Target, a glutaredoxin domain-containing protein from Strongyloidea: MEHERVAEEAKRLAEEAAKQRLKELEERERKKNVLEATLLTYDVNMHKKKASENRSPAEIIDEYIASKPIVVFSKTWCPFCKKAKAALATFRLNQRHFEYVELDERTDLPGDKIQDEFEKRYGSRSVPKVIFAFSFYEKKVA
Starting binder, a 66-residue minibinder: EELSDEETLERAEELQEKLNEAIAGIEGDDEESDKKIQYYFKKMIELILKGGPNIVVVMDFKPPPQ

Co-folded model of the target and the binder:
């Protein structure tokens, strides 16, 4: 028995196994990329559909509160809004953890109606509203 | 070590009250009010990171009536 022949065949089998594993990893990555693209397209369509259906102010507020643990409803010219934003800026929060919603710039949102909902919910329509939502980090799906 | 949901709610309500007091004490360029607001924001953020009940705390920055 030739040691070189057995060693060469073992190397060929290992190369085939490595090639098969690489093919499997590429297929998994392609499926992951398709799923991610599908989810991103779905998220965009959902937001467009809700805007075109003129979502209620309550639904808009609830969607922002559910999306991030910290949301600031604000107007760019408001002195107290600037003070609230400056206080939050000291913590250098990751942008996925907070969002500023400038009602005077968001022409796609019904700013006055959102402020009316603030009065209904919180007793004041003024800005800023700095909202801390607690369910984001321990939301249980069970 | 971990707070119960009731303890988390009580702590969040206490922080909200302290923040309301700090906001009501704002006098223009008052650094002490700014530091208090930053401190209680930090405590609220730390509380959120521990997780807890499905609650929402709203802070309303408005000037006191004068």
């Amino acid at each position: 028995m030739e040691h070189e022949r057995v060693a060469e065949e073992a190397k060929r089998l290992a190369e085939e196994a490595a090639k098969q594993r690489l093919k499997e990893l590429e297929e998994r990555e392609r499926k992951k990329n398709v799923l991610e693209a599908t989810l991103l397209t779905y998220d965009v369509n959902m937001h467009k559909k809700k805007a075109s259906e003129n979502r209620s102010p309550a639904e808009i507020i609830d969607e922002y509160i559910a999306s991030k643990p910290i949301v600031v409803f604000s107007k760019t010219w408001c002195p107290f809004c600037k003070k609230a934003k400056a206080a939050l800026a000291t913590f250098r929060l990751n942008q996925r953890h907070f969002e500023y919603v400038e009602l005077d710039e968001r022409t796609d949102l019904p700013g006055d109606k959102i402020q009316d909902e603030f009065e209904k919910r919180y007793g004041s329509r003024s800005v800023p509203k700095v909202i801390f939502a607690f369910s984001f980090y321990e939301k249980k799906v069970a | 070590e971990e707070l119960s949901d009731e303890e988390t709610l009580e702590r969040a309500e206490e922080l909200q009250e302290k923040l309301n007091e700090a906001i009501a004490g704002i006098e223009g360029d008052d650094e002490e009010s700014d530091k208090k607001i930053q401190y209680y924001f930090k405590k609220m953020i730390e509380l959120i990171l521990k997780g807890g009940p499905n609650i929402v705390v709203v802070m309303d920055f408005k000037p006191p009536p004068q």

Where on the target does this binder sit? Its helix 2 lies over a greasy patch made of the target's I70, A87, L88, F91, L93, F132 and F134. Its strand 1 runs beside a target strand, pairing backbone to backbone: V57 with F132 and M59 with V130, while the nearby loop residue I55 pairs with F134. At the far end of the strand, the binder's D60 forms a salt bridge with the target's K129, and F61 reaches F80, A84, P128 and V130. So the site is mostly hydrophobic and aromatic, with lysines at its edge.

Every structure and every outcome here is computed, and no laboratory measurement of binding supports any of them. Each trial is compared with the reference, the best design so far.

Trial 1: F61->L

The binder's F61, in the loop after strand 1, packs against the target's F80, A84, P128 and V130, and its backbone bonds with that of P128. What happens if the ring gives way to leucine?

Result: The change makes the design less likely to bind, by the model, and the reference stays. L61 keeps only P128. Leucine is greasy but smaller and not aromatic, so it probably fills this corner less well.

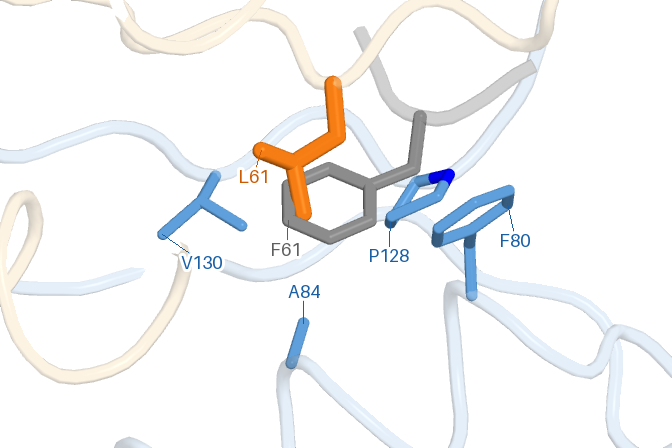
F61->L with the old side chain gray, the new one orange and the target's F80, A84, P128 and V130 blue, the old binder laid onto the new pose. In every panel, a dashed line is a polar contact in that particular model; the text counts only contacts that most of the models share.

Trial 2: V58->I

V58, on strand 1, packs on the target's Y122, K129 and I131. Is there room for one more carbon?

Result: The modelled interaction gets far weaker, and the reference is kept. The model cannot place I58 with confidence, so there are no new contacts to read. A tight fit around the valine is one possible reason.

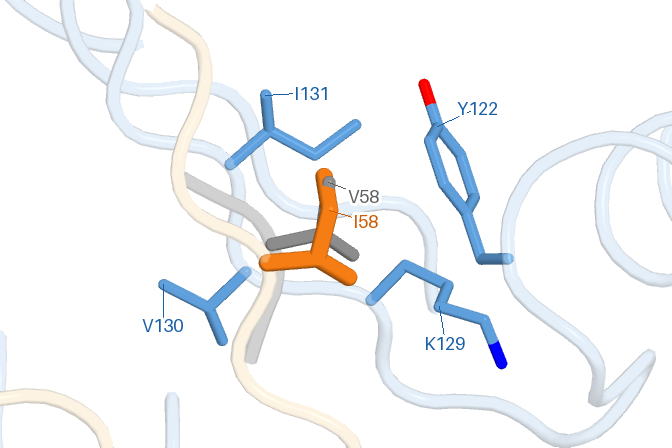
V58->I beside the target's Y122, K129, V130 and I131.

Trial 3: I48->V

I48, on helix 2, packs on the target's F132, F134 and Y137. What does a slightly smaller side chain do here?

Result: This one outperforms the reference in silico and becomes the new reference. V48 now meets P69, I70, F132, A133 and F134, and its neighbor L49 moves from Y137 to P69 and H97. The smaller side chain may let the helix settle closer, though F61 loses its backbone bond to P128.

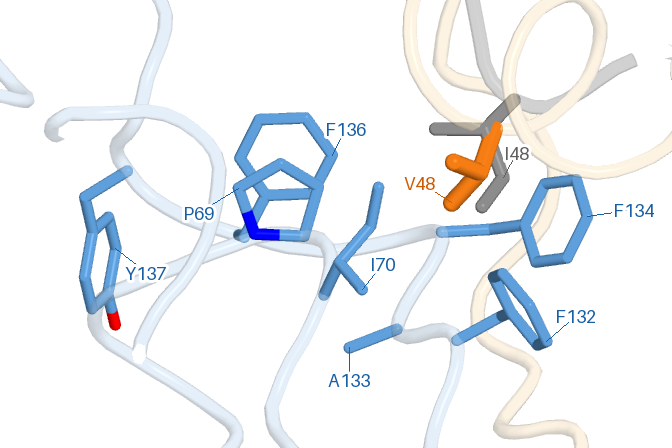
I48->V beside the target's P69, I70, F132, A133, F134, F136 and Y137.

Trial 4: P53->A

P53 sits in the loop before strand 1 and only grazes the target's F134 and S135. With so little contact, does it matter?

Result: It does, by a wide margin: the alanine version is a much poorer predicted binder, and the reference stands. A53 still grazes F134, but contacts elsewhere go, including M44 with F134 and V48 with I70. Proline stiffens a backbone and alanine does not, so a looser loop is a likely cause.

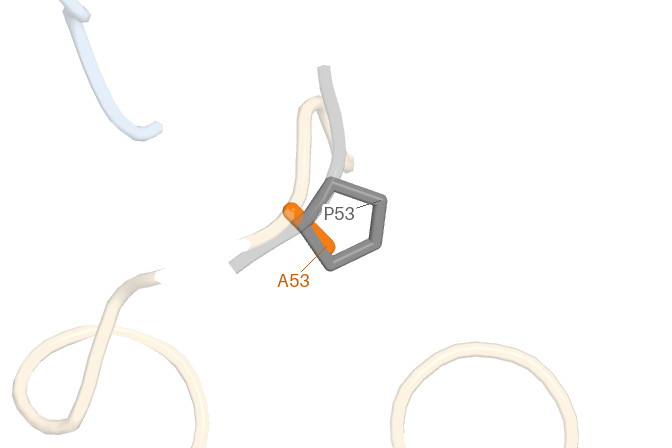
P53->A, the old binder laid onto the new pose, with no target residue close enough to be drawn.

Trial 5: G52->R

G52, next door in the same loop, has only a light touch on the target's F134. Could a long, positive side chain find something to hold, perhaps the acidic E138 nearby?

Result: The design becomes far less likely to bind, by the model, so the reference is unchanged. R52 lightly touches F134 and Y137 and makes no salt bridge, while N54 loses S135 and V56 loses A133. A bulky side chain where there was none may disturb the loop.

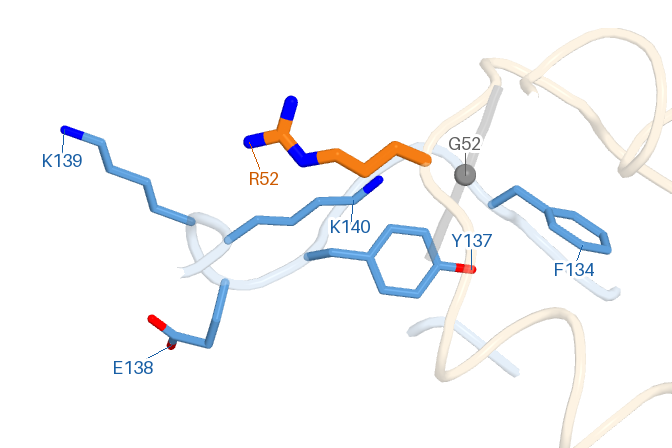
G52->R beside the target's F134, Y137, E138, K139 and K140.

Trial 6: I55->M

I55 packs on the target's F134 and pairs with it backbone to backbone. Does the exact shape of the greasy side chain count?

Result: Hardly, it seems. The prediction is about level with the reference, which is retained. M55 keeps both the packing and the backbone bond, as might be expected when one hydrophobic side chain replaces another of similar size.

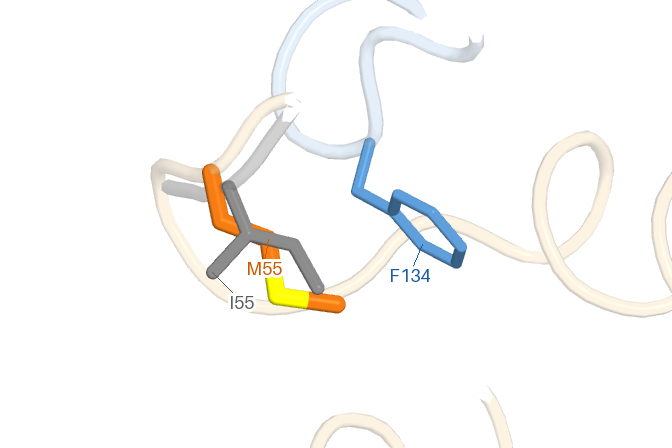
I55->M beside the target's F134, the old binder laid onto the new pose.

Trial 7: I45->L

I45, on helix 2, packs on the target's I70, F91 and L93. Leucine has the same number of carbons, branched differently. Is it an equal trade?

Result: No; it underperforms the reference in silico, and the change is dropped. L45 gains L88 and F132 but gives up L93, while V48 and L49 both lose P69. Since size and polarity barely differ, the side chain's shape is the likeliest culprit.

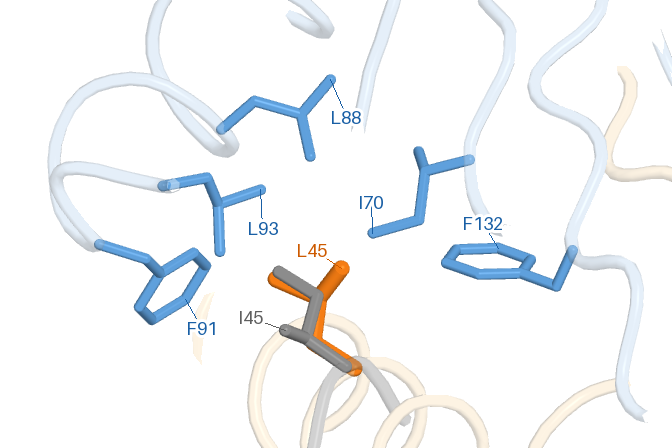
I45->L beside the target's I70, L88, F91, L93 and F132.

Trial 8: L49->M

L49, further along helix 2, packs on the target's P69 and H97. Will methionine do the same job?

Result: Much the same, with no real difference in predicted binding, and the reference remains. M49 touches the same two residues, which fits a swap between two greasy side chains of similar size.

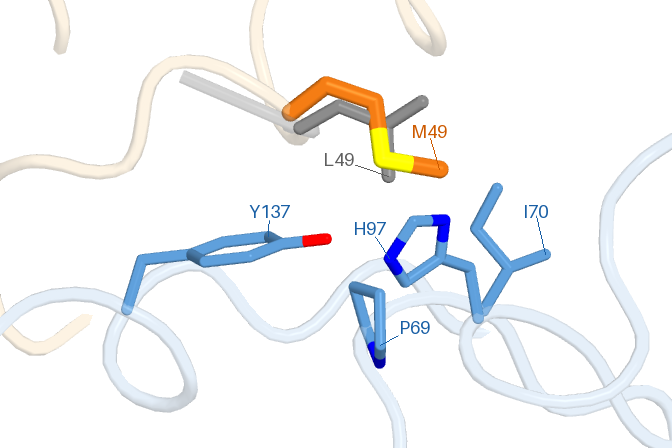
L49->M beside the target's P69, I70, H97 and Y137.

Trial 9: K42->P

K42, in the middle of helix 2, packs on the target's F91. What if proline takes its place?

Result: The modelled interaction gets weaker, and the reference holds. P42 still packs on F91, but I26 loses F80. Proline fits poorly inside a helix, so strain there is a plausible cause, and the lysine's charge is lost too.

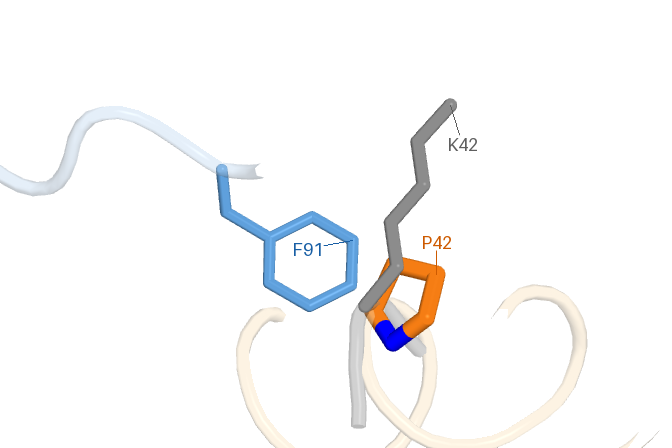
K42->P beside the target's F91.

Trial 10: I45->R

Back to I45 and its neighbors I70, F91 and L93 on the target. What does a positive charge do among them?

Result: It makes a far poorer predicted binder, and isoleucine stays in the reference. R45 still packs on all three residues, so the contact list alone does not explain the fall. A charge held against greasy surface, away from water, probably does.

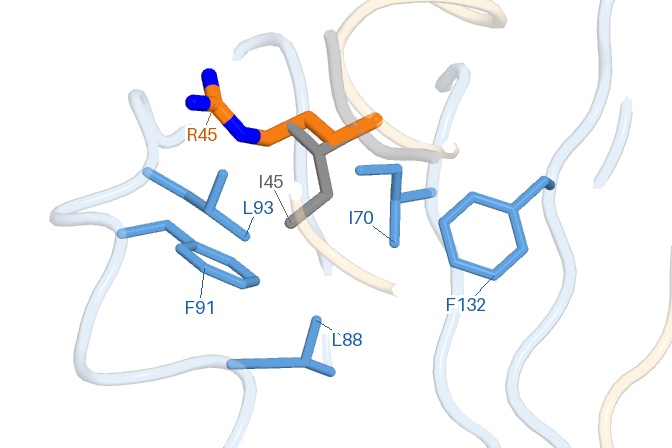
I45->R beside the target's I70, L88, F91, L93 and F132.

Trial 11: M44->R

M44, also on helix 2, packs on the target's F132 and F134. Might arginine lie across those rings instead?

Result: The change leaves the design much less likely to bind, by the model, and the reference is untouched. R44 has no reliable placement, so its contacts are unknown. Again, charge in a greasy, aromatic setting is the probable problem.

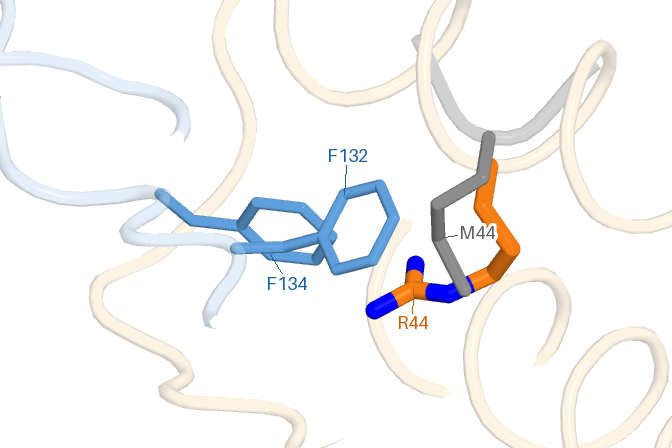
M44->R beside the target's F132 and F134.

Trial 12: Q38->T

Q38, near the start of helix 2, packs on the target's T90 and hydrogen-bonds to it. Can a shorter polar side chain afford to lose that bond?

Result: Apparently so: this is a better predicted binder, and it becomes the new reference. T38 packs on F91 instead. Elsewhere F61 regains its backbone bond with P128, but D60 loses hydrogen bonds to S124 and S126. With gains and losses mixed, the contacts do not settle the reason.

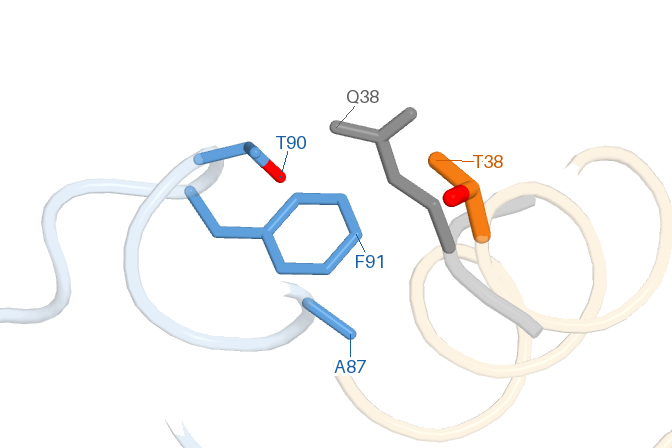
Q38->T beside the target's A87, T90 and F91.

Trial 13: P53->A

The reference now carries V48 and T38. P53 still only grazes the target's F134 and S135. Does alanine fare any differently on this background?

Result: It again underperforms by a large margin, and the proline stays. A53 grazes the same two residues, while A12 loses F134 and V57 loses F132. A loop less stiff than before remains the likely explanation.

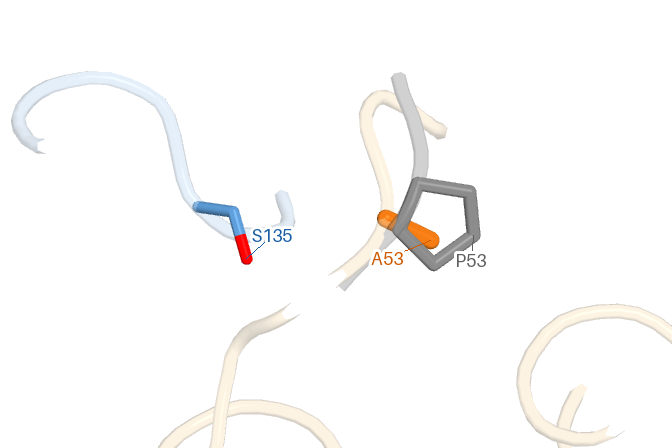
P53->A beside the target's S135, the old binder laid onto the new pose.

Trial 14: K62->R

K62, in the loop after strand 1, packs on the target's F80 and S126. What can arginine add while keeping the positive charge?

Result: The modelled interaction gets stronger, and the arginine version is the new reference. R62 keeps both contacts, and its side chain adds a hydrogen bond to the backbone of V127. That extra bond is the likely source of the gain.

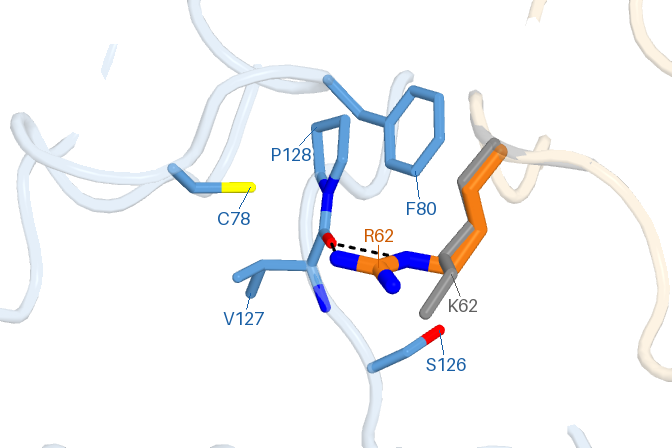
K62->R beside the target's C78, F80, S126, V127 and P128, the old binder laid onto the new pose.

Trial 15: G52->R

In this reference, G52 pairs backbone to backbone with the target's F134. Does arginine do better here than it did before?

Result: No, it is once more a far poorer predicted binder, and glycine is kept. The bond to F134 is gone, and R52 only brushes E138. V48 and L49 also lose contacts, though D34 gains a salt bridge with K83. The added bulk is again the suspect.

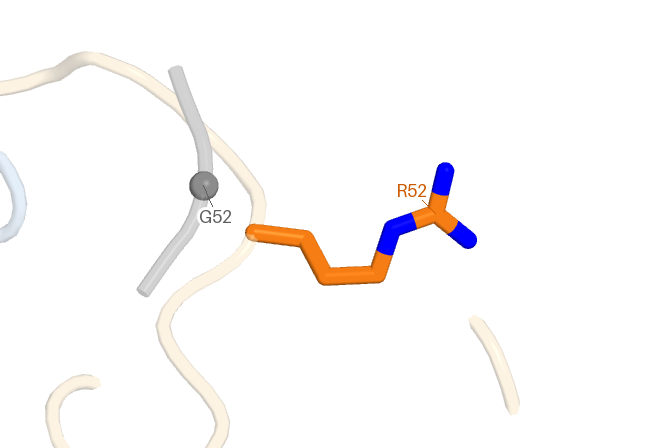
G52->R, with no target residue close enough to be drawn.

Trial 16: I26->L

I26, in the loop before helix 2, packs on the target's F80 and K83. Does leucine change anything?

Result: Next to nothing; predicted binding is about equal, and the reference keeps its isoleucine. L26 touches the same two residues, in line with its matching size and greasiness.

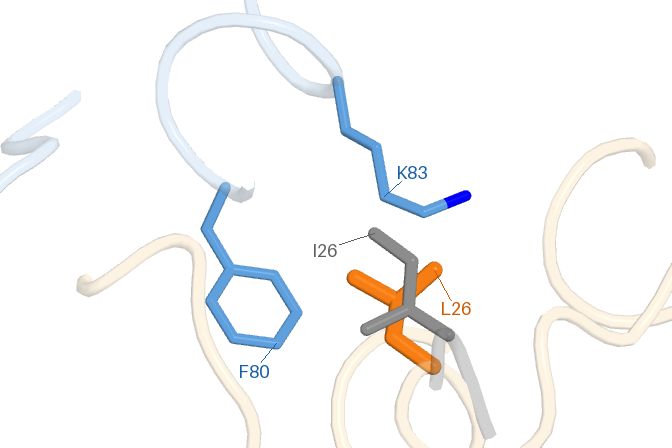
I26->L beside the target's F80 and K83.

Trial 17: D60->Y

D60, at the end of strand 1, packs on the target's K129 and forms a salt bridge with it. Can an aromatic ring replace the charge?

Result: The design is far less likely to bind, by the model, and the aspartate remains. Y60 still packs on K129, but the salt bridge is gone and the whole pose shifts, with T38 losing F91 and V57 losing F132. Losing the negative charge opposite a lysine is the likely start of the trouble.

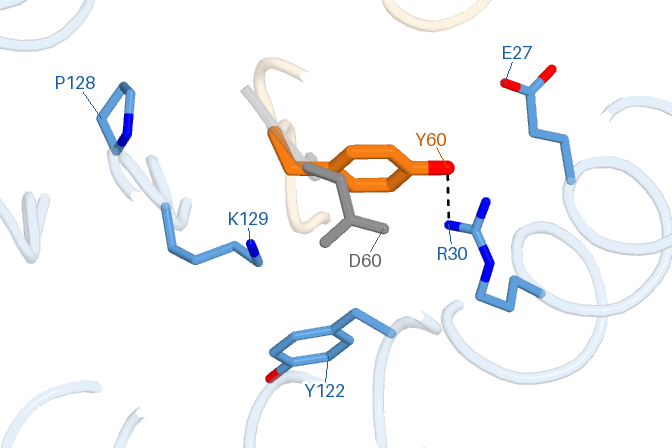
D60->Y beside the target's E27, R30, Y122, P128 and K129, the old binder laid onto the new pose.

The best design is therefore the reference from trial 14, carrying I48->V, Q38->T and K62->R. It is a far better predicted binder than the start.

Final binder: EELSDEETLERAEELQEKLNEAIAGIEGDDEESDKKITYYFKKMIELVLKGGPNIVVVMDFRPPPQ

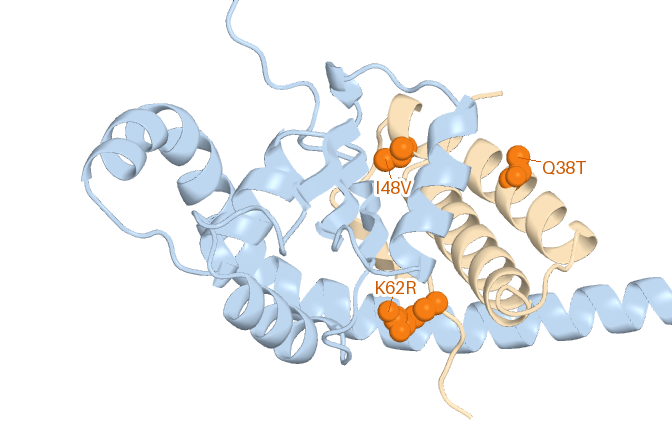
The whole final complex, target pale blue and binder pale orange, with the side chains that differ from the start as orange spheres.

What does this target want from a binder? The predictions favor a greasy helix face over its I70, F91, F132 and F134: isoleucine at 45, an uncharged side chain such as methionine at 44, and valine rather than isoleucine at 48. Threonine is favored over glutamine at 38, for reasons the contacts leave open. Along the strand, they favor valine at 58 and aspartate at 60, facing K129. Just beyond it, phenylalanine suits 61 and arginine suits 62.

Some positions are forgiving: 26, 49 and 55 each accept the one similar greasy swap tried. Others matter despite little side-chain contact, and the loop does best with glycine at 52 and proline at 53. What to avoid, then? Charge at 44 or 45, proline at 42 within the helix, bulk at 52, and the loss of the negative charge at 60.